The target is a bacterial putative peroxiredoxin/glutaredoxin family protein.

Target sequence: MFHSQEGKRVPQVIFHTRQDDQWVDVSTDELFSHKTVIVFSLPGAFTPTCSSSHLPRYNELAGLFAQQGVDSIVCLSVNDAFVMNARKADQHADHIQFIPDGNGEFTRGMGMLVEKAALGFGTRSWRYSMLVRDGVVEKMFIEPDKSGDPFEVSDADTMLCYLAPGCQVQASVSLFTKPGCPFCARAKQMLVERGMPFEEILLGKDATSVSLRAVTGRATVPQVFIGGKHIGGSEELAAFLEQT

Starting nanobody, numbered sequentially along its chain: QVQLVESGGGSVQAGGSLRLSCVASGDTLSIYTMGWFRQAPGKEREGVAALVVKVRIIYYADSVKGRFTVSLDNAKNTVYLQMNSLKPEDTALYYCAALTPEIKRPLRPESYDYWGQGTQVTVSA

Backbone model:
Amino acid sequence: MFHSQEGKRVPQVIFHTRQDDQWVDVSTDELFSHKTVIVFSLPGAFTPTCSSSHLPRYNELAGLFAQQGVDSIVCLSVNDAFVMNARKADQHADHIQFIPDGNGEFTRGMGMLVEKAALGFGTRSWRYSMLVRDGVVEKMFIEPDKSGDPFEVSDADTMLCYLAPGCQVQASVSLFTKPGCPFCARAKQMLVERGMPFEEILLGKDATSVSLRAVTGRATVPQVFIGGKHIGGSEELAAFLEQT
Amino acid sequence: QVQLVESGGGSVQAGGSLRLSCVASGDTLSIYTMGWFRQAPGKEREGVAALVVKVRIIYYADSVKGRFTVSLDNAKNTVYLQMNSLKPEDTALYYCAALTPEIKRPLRPESYDYWGQGTQVTVSA
């Protein structure tokens, strides 16, 4: 069971970073004093969820966070400085500060260390995000304590809508289609009637049936995704839209 | 330059619904945020809802949250405001507005560069 650190000071530690081929120590005071800072922590800098979901959206929303008074966004992981620098370069994440917690000192102080020895990972960070104001934790979003590397509450959209309570996320809609498909036409018509924009992924042009099967487990079109979740074909879309 | 044209206003009884449309034309690819505003007689123009198009984030004023829904049709460059459970207090001239390449407060009229002519919404008791 992970315990929230809301209301408490962040741990006082020194991070050993690598900048311009030099070792440079960065203190928690340098990161947090007199600043509003978002921290999101990853089980590993290169795990699939980190690469495809968690980090890119924080970078994409950085301007909106700045508008809400956020001074910096910190990506933290129990990894060494070389791994973190490689991660930053790989993602082109210009708006995110990457901080190696290589010895796990900060993560231990937050109570977020987990043992992943069975996977060969050793000690790592649990997935969480937090908002820190002048070194004090205002809000934490800690992923639920269950298997499978959950990613439900520590995302950038949840953090933004915490900072701006009137904020909501417009669901993204994608669908796989092919030419001359009546069910695809019906699905698109339903989305148009509801004023829901969508991205069409046309088999034979934008993707292949191999891609369709890999992503959906299905051989037929249409296949609709809303907010990253596979909804199914046109009948499943109709049922989904009736509930909203 | 961006041009905005609202439509869909009208009269309705309390509890009713209306859907407003705003068609954008001109340099529509430069639009970062689309906003809906309203102004009742004798009052200042106030933000109702806004859609930050590029990142799919919507902001609602507290007074309309849960009753109004913003949506976008990219193919038609049209933003919609679905207004349900209308109240007499919703009576106002409704404006569509657009904000280009800056990130500013989305419900503040001062943030917006382009404005439509307005469409009247009247809600009778």
């Amino acid at each position: 069971m992970f315990h929230s650190q809301e209301g408490k000071r962040v741990p006082q530690v020194i991070f050993h970073t690598r900048q311009d081929d030099q070792w440079v120590d960065v203190s928690t005071d340098e990161l947090f004093s007199h600043k509003t800072v978002i921290v999101f922590s990853l089980p590993g800098a290169f795990t699939p969820t980190c690469s495809s979901s968690h980090l890119p959206r924080y970078n994409e929303l950085a301007g909106l966070f700045a508008q809400q008074g956020v001074d910096s966004i910190v990506c933290l992981s129990v990894n060494d400085a070389f791994v973190m620098n490689a991660r930053k370069a790989d993602q082109h994440a210009d708006h995110i500060q990457f901080i190696p917690d290589g010895n796990g000192e900060f993560t231990r102080g937050m109570g977020m260390l987990v043992e992943k020895a069975a996977l060969g990972f050793g000690t790592r960070s649990w997935r969480y995000s937090m908002l820190v104001r002048d070194g004090v934790v205002e809000k934490m979003f800690i992923e639920p304590d269950k298997s499978g590397d959950p990613f439900e509450v520590s995302d950038a959209d949840t953090m933004l809508c915490y900072l701006a309570p009137g904020c909501q996320v417009q669901a993204s809609v994608s669908l796989f289609t092919k030419p001359g498909c009546p069910f695809c036409a019906r699905a698109k018509q339903m989305l148009v009637e509801r004023g829901m924009p969508f991205e069409e992924i046309l088999l034979g042009k934008d993707a292949t049936s191999v891609s369709l099967r890999a992503v959906t487990g299905r051989a037929t079109v249409p296949q609709v995704f809303i907010g990253g979740k596979h909804i199914g074909g046109s009948e499943e879309l109709a049922a989904f839209l009736e509930q909203t | 330059q961006v041009q905005l044209v609202e439509s869909g206003g009208g009269s309705v009884q309390a509890g009713g619904s209306l859907r407003l449309s705003c068609v954008a034309s001109g340099d529509t690819l430069s639009i970062y945020t689309m906003g809906w505003f309203r102004q009742a007689p004798g009052k200042e123009r106030e933000g109702v809802a806004a859609l930050v198009v590029k990142v799919r984030i919507i902001y609602y004023a507290d007074s309309v949250k849960g009753r109004f829904t913003v949506s976008l049709d990219n193919a038609k460059n049209t933003v919609y405001l679905q207004m349900n459970s209308l109240k007499p207090e919703d009576t106002a001239l409704y404006y569509c507005a657009a904000l280009t390449p800056e990130i500013k407060r989305p419900l503040r009229p001062e943030s917006y560069d382009y404005w439509g002519q307005g469409t009247q919404v009247t809600v009778s008791a």

All structures and binding effects described here are predicted by computation, and none is measured.

Problem. The starting nanobody is the first template. Its Y32, in CDR1, grazes target L64. R56, in CDR2, forms a backbone hydrogen bond with target Q170, packs against Q170 and S172, and lies near the like-charged target R57. What do Y32F and R56V do together?

Solution. Predicted affinity falls sharply, and the template stays. The variant has no reliable docking position, so the loss cannot be traced to particular contacts or to either mutation.

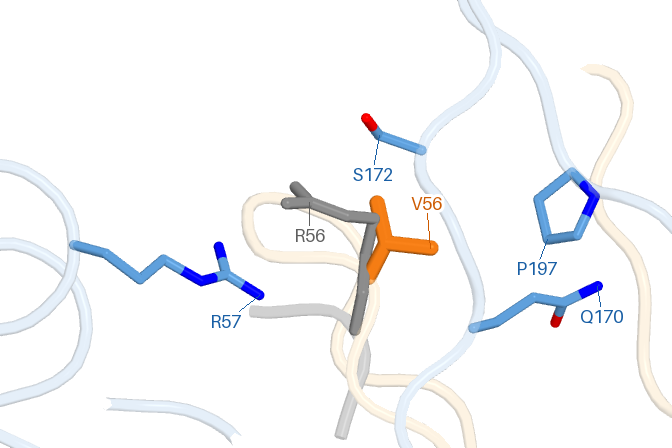
R56V near target R57, Q170 and S172, with the old side chain gray, the new one orange and target residues blue. Throughout, dashed lines are the polar contacts of just the one model drawn; some don't hold up in repeat predictions, and the text doesn't count them.

Problem. In CDR2, V55 hydrogen-bonds through its backbone to target R57 and rests against E60 and L61. I58 pairs backbones with target Q168 and leans on Q170. How does a variant with V55L and I58V fare?

Solution. Computed binding goes up, making this the template. L55 keeps the old contacts and also reaches target L64, while V58 does what isoleucine did. Binder V70 gains a backbone hydrogen bond to target Q170. The longer leucine plausibly covers more hydrophobic helix surface, though neither mutation is tested alone.

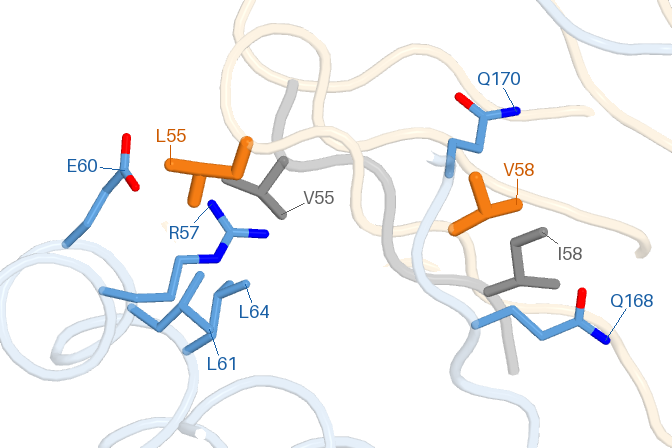
V55L and I58V with target R57, E60, L61, L64, Q168 and Q170.

Problem. Binder R56 still pairs backbones with target Q170, touches S172 and sits close to target R57. What follows from R56Y?

Solution. The calculation disfavors it, and arginine stays. Y56 preserves the backbone bond and the S172 contact while removing a possible charge repulsion, so the contacts do not explain the decline.

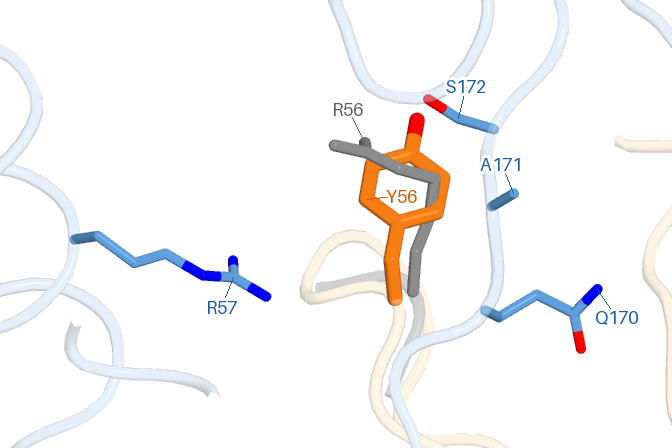
R56Y beside target R57, Q170 and S172.

Problem. Binder V58 bonds to the backbone of target Q168 and packs against Q170. I103, in CDR3, lies against G63 and Q67 on a target helix. What is the effect of V58K with I103V?

Solution. The pair is predicted to destabilize the complex greatly and is dropped. No dependable bound arrangement emerges. A long, charged lysine may suit the paired strands poorly, but this variant cannot separate the mutations.

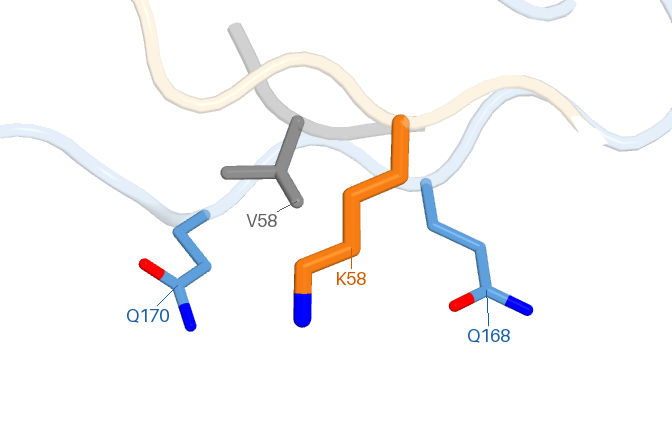
V58K next to target Q168 and Q170.

Problem. Binder V58 has those same contacts with target Q168 and Q170, and R105 in CDR3 rests on target Q67. How does binding respond to V58S and R105D?

Solution. Predicted affinity rises, and both mutations enter the template. S58 keeps the backbone bond but gives up packing against Q170 in this model, and D105 only brushes Q67. With no contact gained, the cause is unclear. A small polar residue may suit the neighboring glutamines, or the charge reversal may help.

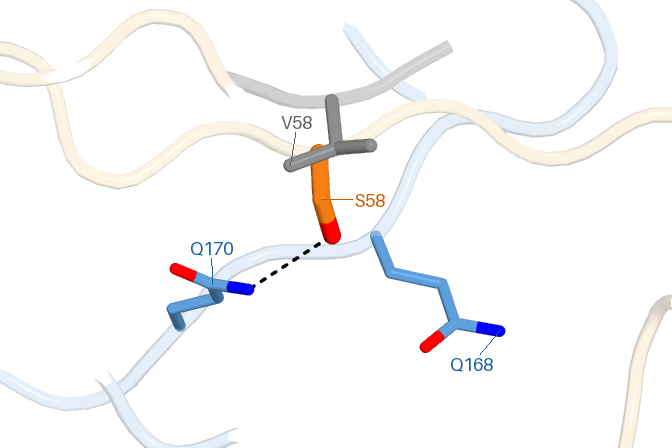
V58S next to target Q168 and Q170.

Problem. Binder I103 contacts target G63 and Q67. What does I103V do by itself?

Solution. It is predicted to stabilize the complex and is carried forward. V103 touches target L64 as well as G63 and Q67, although binder K104 loses its backbone hydrogen bond to Q67 and binder R56 leaves target S172. Glycine leaves a shallow opening on a helix, where the shorter valine may seat more closely. This also points toward lysine as the trouble in the earlier V58K and I103V variant, though the template has since changed.

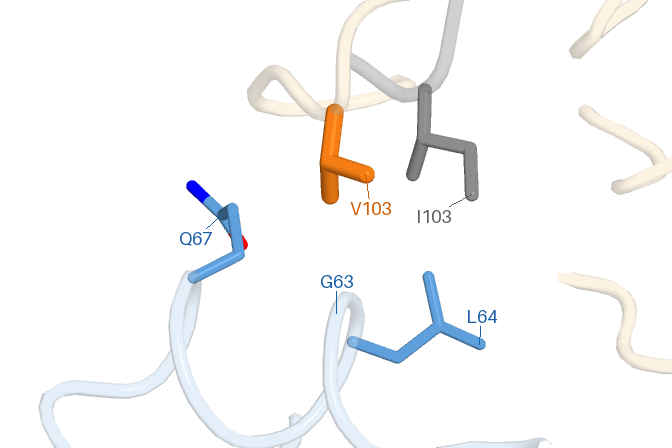
I103V against target G63, L64 and Q67.

Problem. E102 in CDR3 has no consistent contact with the target. What happens with E102G?

Solution. Computed binding goes down steeply, so E102 remains. G102 makes no consistent contact either, leaving the interface no explanation to offer. Glycine may alter the shape or flexibility of the loop that presents V103.

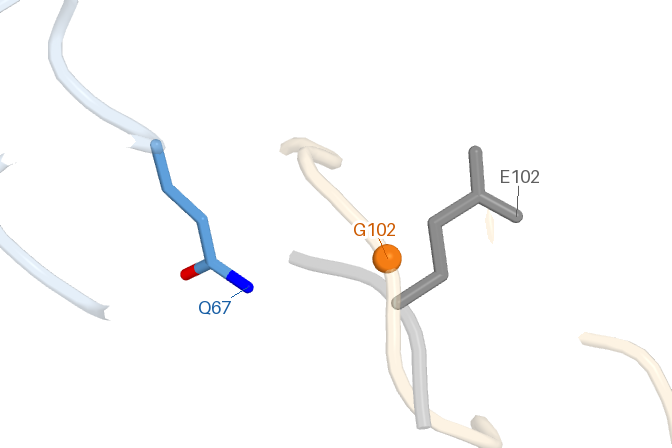
E102G near target Q67, with the old binder laid onto the new pose.

Problem. The neighboring binder residue, P101, also lacks a steady target contact. What if P101S accompanies E102G?

Solution. Predicted affinity is essentially unchanged, and the template is retained. Neither new residue settles on the target, though binder R56 regains target S172. Serine apparently offsets the cost of G102, perhaps because removing the rigid proline lets the loop readjust. Glutamate is therefore not indispensable here.

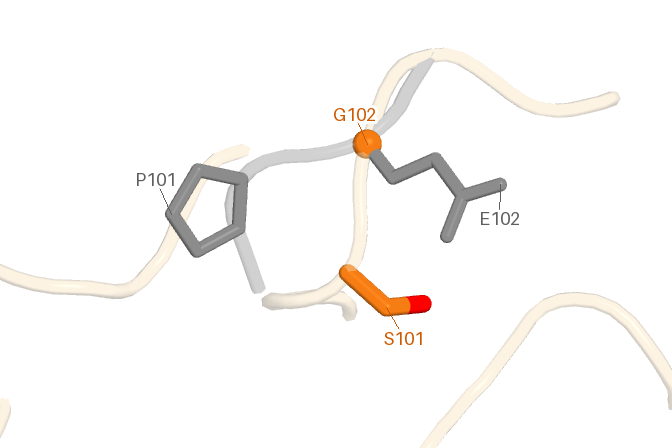
P101S and E102G, with the old binder laid onto the new pose and no target residue close enough to draw.

Problem. In the template, V52 of CDR2 packs against target L64. How does V52Y fare?

Solution. The calculation strongly disfavors it, and valine is kept. Y52 still touches L64 and hydrogen-bonds to target Q67. Binder K104 regains its bond to Q67 and binder Y59 reaches target A164, but binder V103 loses L64. The bulky ring may crowd V103 off this hydrophobic spot, at a cost the added bonds do not repay.

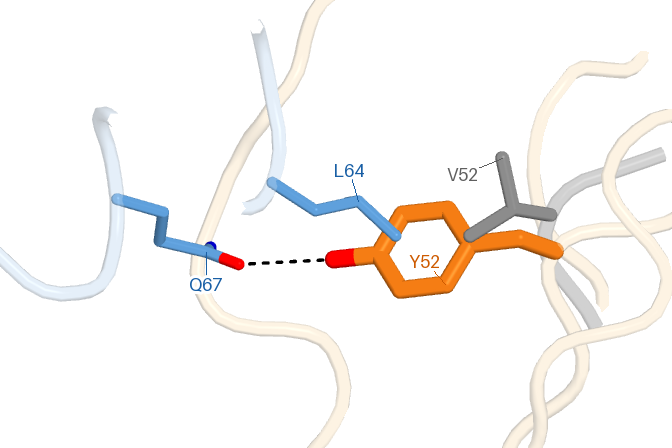
V52Y with target L64 and Q67.

Problem. Binder R56 holds the backbone of target Q170, with target R57 nearby. What does the smaller, neutral substitution R56N do?

Solution. It is predicted to diminish binding and is set aside. N56 maintains the backbone bond and adds packing against Q170, so the contacts give no clear reason. As with tyrosine, removing the positive charge brings no net benefit.

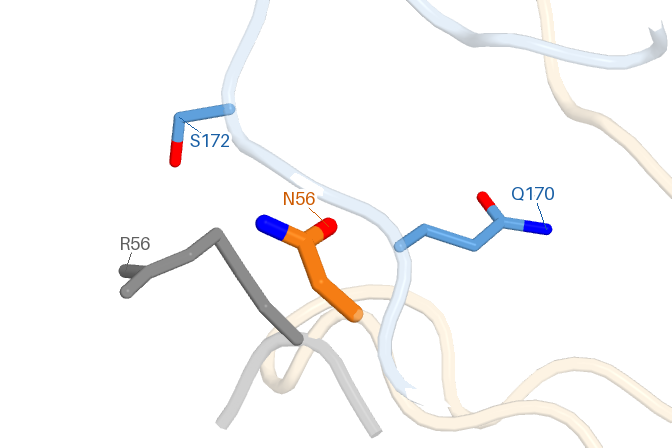
R56N beside target Q170 and S172.

Problem. In CDR2, L51 packs against target Q170, whose backbone pairs with binder R56. What comes of combining L51Y with R56N?

Solution. Predicted affinity falls a long way, and neither mutation is adopted. Y51 stays against Q170, and N56 adds a side-chain hydrogen bond to its backbone. Binder S58, whose hydroxyl bonds to the backbone of target Q168 in the current template, switches that bond to Q170. Since R56N alone costs less, tyrosine probably adds to the damage, perhaps by crowding this polar network.

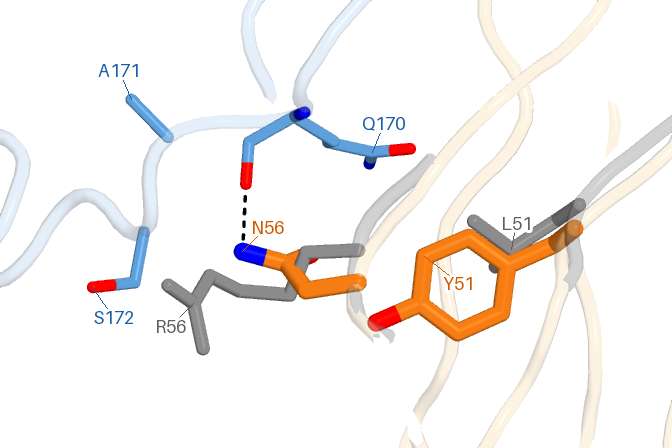
L51Y and R56N around target Q170, A171 and S172.

Problem. Y59 in CDR2 lies against target C167. What is the result of Y59I?

Solution. Computed binding drops heavily, so tyrosine stays. I59 loses C167 and merely skims target G166. A shorter, branched side chain probably cannot replace the ring's broad surface at this end of the target strand.

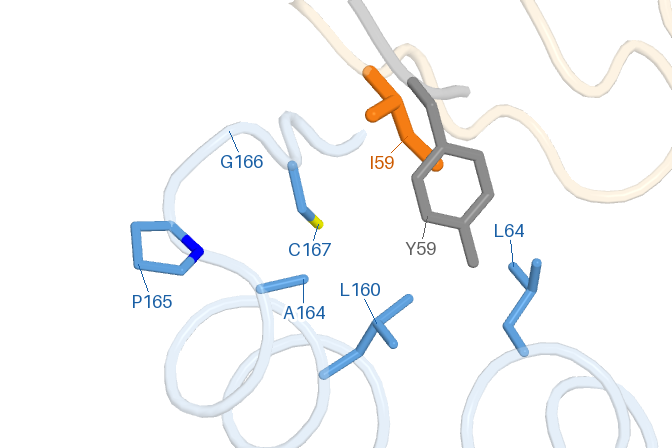
Y59I near target A164, P165, G166 and C167.

Problem. Binder L51 packs against target Q170, while K104 in CDR3 now only grazes target Q67. How do L51I and K104M affect the complex?

Solution. They are predicted to destabilize it severely, and the template stands. I51 has little contact with Q170, M104 remains marginal at Q67, and binder S71 picks up target G195. Isoleucine branches closer to the backbone and may reach Q170 less well, but losing the lysine could also matter.

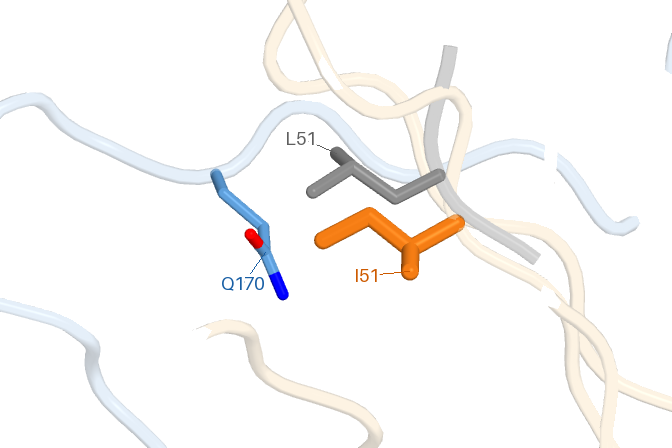
L51I beside target Q170.

Problem. Binder V103 sits against target G63, L64 and Q67, and binder D105 brushes Q67. What do the lengthening mutations V103L and D105E do?

Solution. This variant is heavily disfavored by the calculation and is discarded. Both residues keep their predecessors' contacts, and binder K104 recovers its backbone bond to Q67, so the contacts do not account for the loss. A tight size limit at 103 would fit valine's advantage over isoleucine, although D105E may contribute.

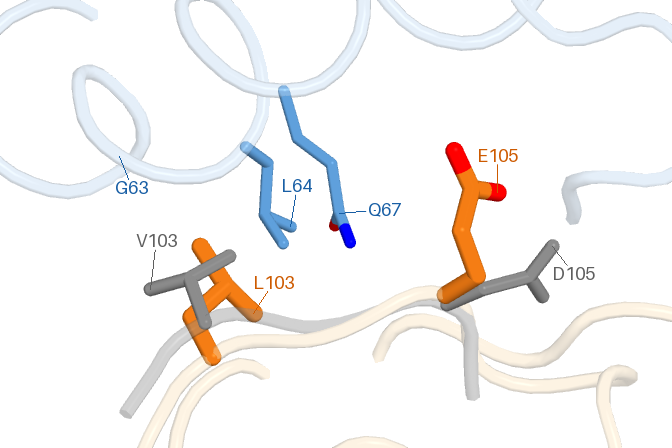
V103L and D105E with target G63, L64 and Q67.

Problem. Binder V52 touches target L64. Binder S58 bonds to the backbone of target Q168 through both backbone and hydroxyl, and in this template also packs against Q170. What follows from V52E with S58L?

Solution. The pair is predicted to diminish binding greatly and is not kept. The nanobody shifts on the target, and binder V70 loses its bond to Q170. E52 places a charge against hydrophobic L64. L58 keeps the backbone pairing and packs against Q168 and Q170 but has no hydroxyl to offer. Either change could be responsible.

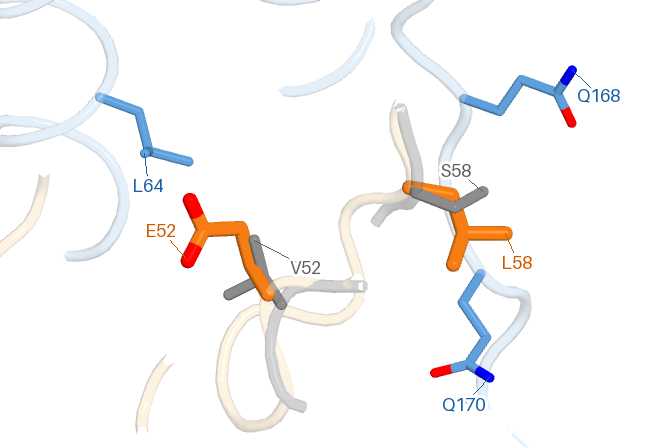
V52E and S58L with target L64, Q168 and Q170, the old binder laid onto the new pose.

Problem. Binder R56 and S58 pair with the backbones of target Q170 and Q168, respectively. How does a variant carrying R56H and S58T compare?

Solution. Computed binding goes down, leaving the template unchanged. T58 reproduces serine's contacts, while H56 keeps the backbone bond and adds packing against Q170. These contacts reveal no cause. Earlier arginine replacements make histidine a suspect, but threonine is not tested alone.

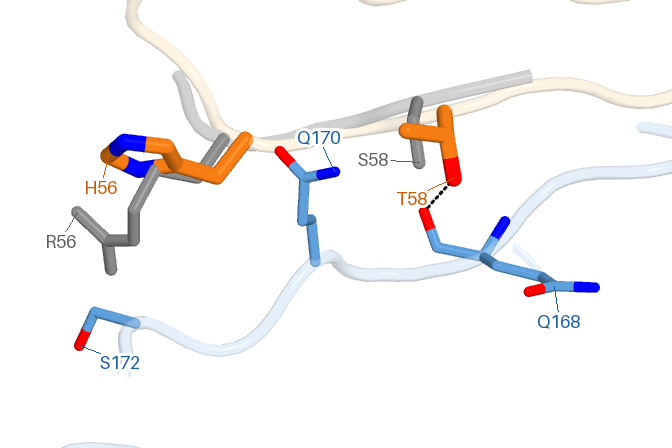
R56H and S58T with target Q168, Q170 and S172.

Problem. Binder L55 bonds to target R57 and packs against E60, L61 and L64. Binder V103 meets target G63, L64 and Q67. What happens with L55V and V103G?

Solution. Predicted affinity falls, and both are rejected. V55 no longer reaches L64, and G103 loses it too, only skimming G63 and Q67. Binder R19 gains target V192 and binder R56 regains target S172, but these apparently fail to make up for uncovering the hydrophobic patch.

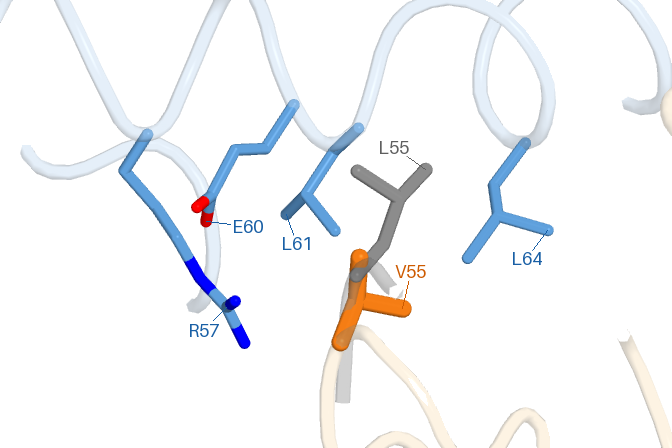
L55V against target R57, E60, L61 and L64.

The best design carries V55L, I58S, I103V and R105D. Its predicted binding is far better than that of the starting nanobody, with moderate confidence in the modelled interface.

Final sequence: QVQLVESGGGSVQAGGSLRLSCVASGDTLSIYTMGWFRQAPGKEREGVAALVVKLRISYYADSVKGRFTVSLDNAKNTVYLQMNSLKPEDTALYYCAALTPEVKDPLRPESYDYWGQGTQVTVSA

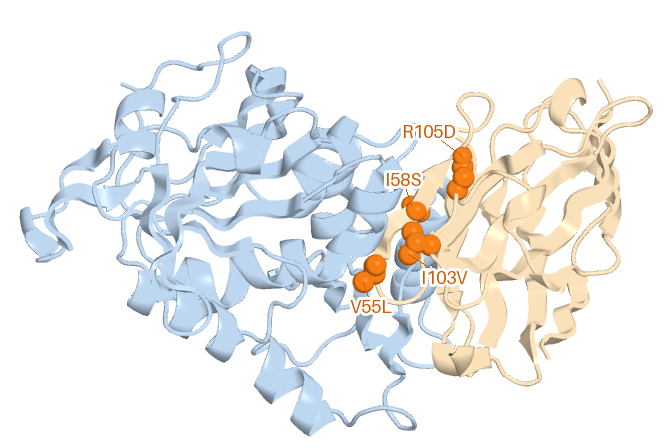
The final complex, with the target pale blue, the binder pale orange and side chains that differ from the start as orange spheres.

On the target helix, the predictions favor covering L64 with well-fitted hydrophobic side chains: valine at binder positions 52 and 103, leucine at 55, and the unchanged I57, which also contacts target L160 and V169. Variants with a ring or charge at 52, or leucine or glycine at 103, fare worse.

Along target G166 to Q170, they favor backbone pairing through binder Y60, S58 and R56, flanked by leucine at 51 and an aromatic Y59 against target C167. Position 58 appears best kept small, with lysine and leucine found only in strongly disfavored variants. Arginine at 56 is preferred to every replacement tried, despite nearby target R57.

In CDR3, the predictions accommodate aspartate at 105 and argue against glycine at 102 while P101 remains. Throughout, they reward side-chain fit around the paired strands and target L64 more reliably than extra hydrogen bonds.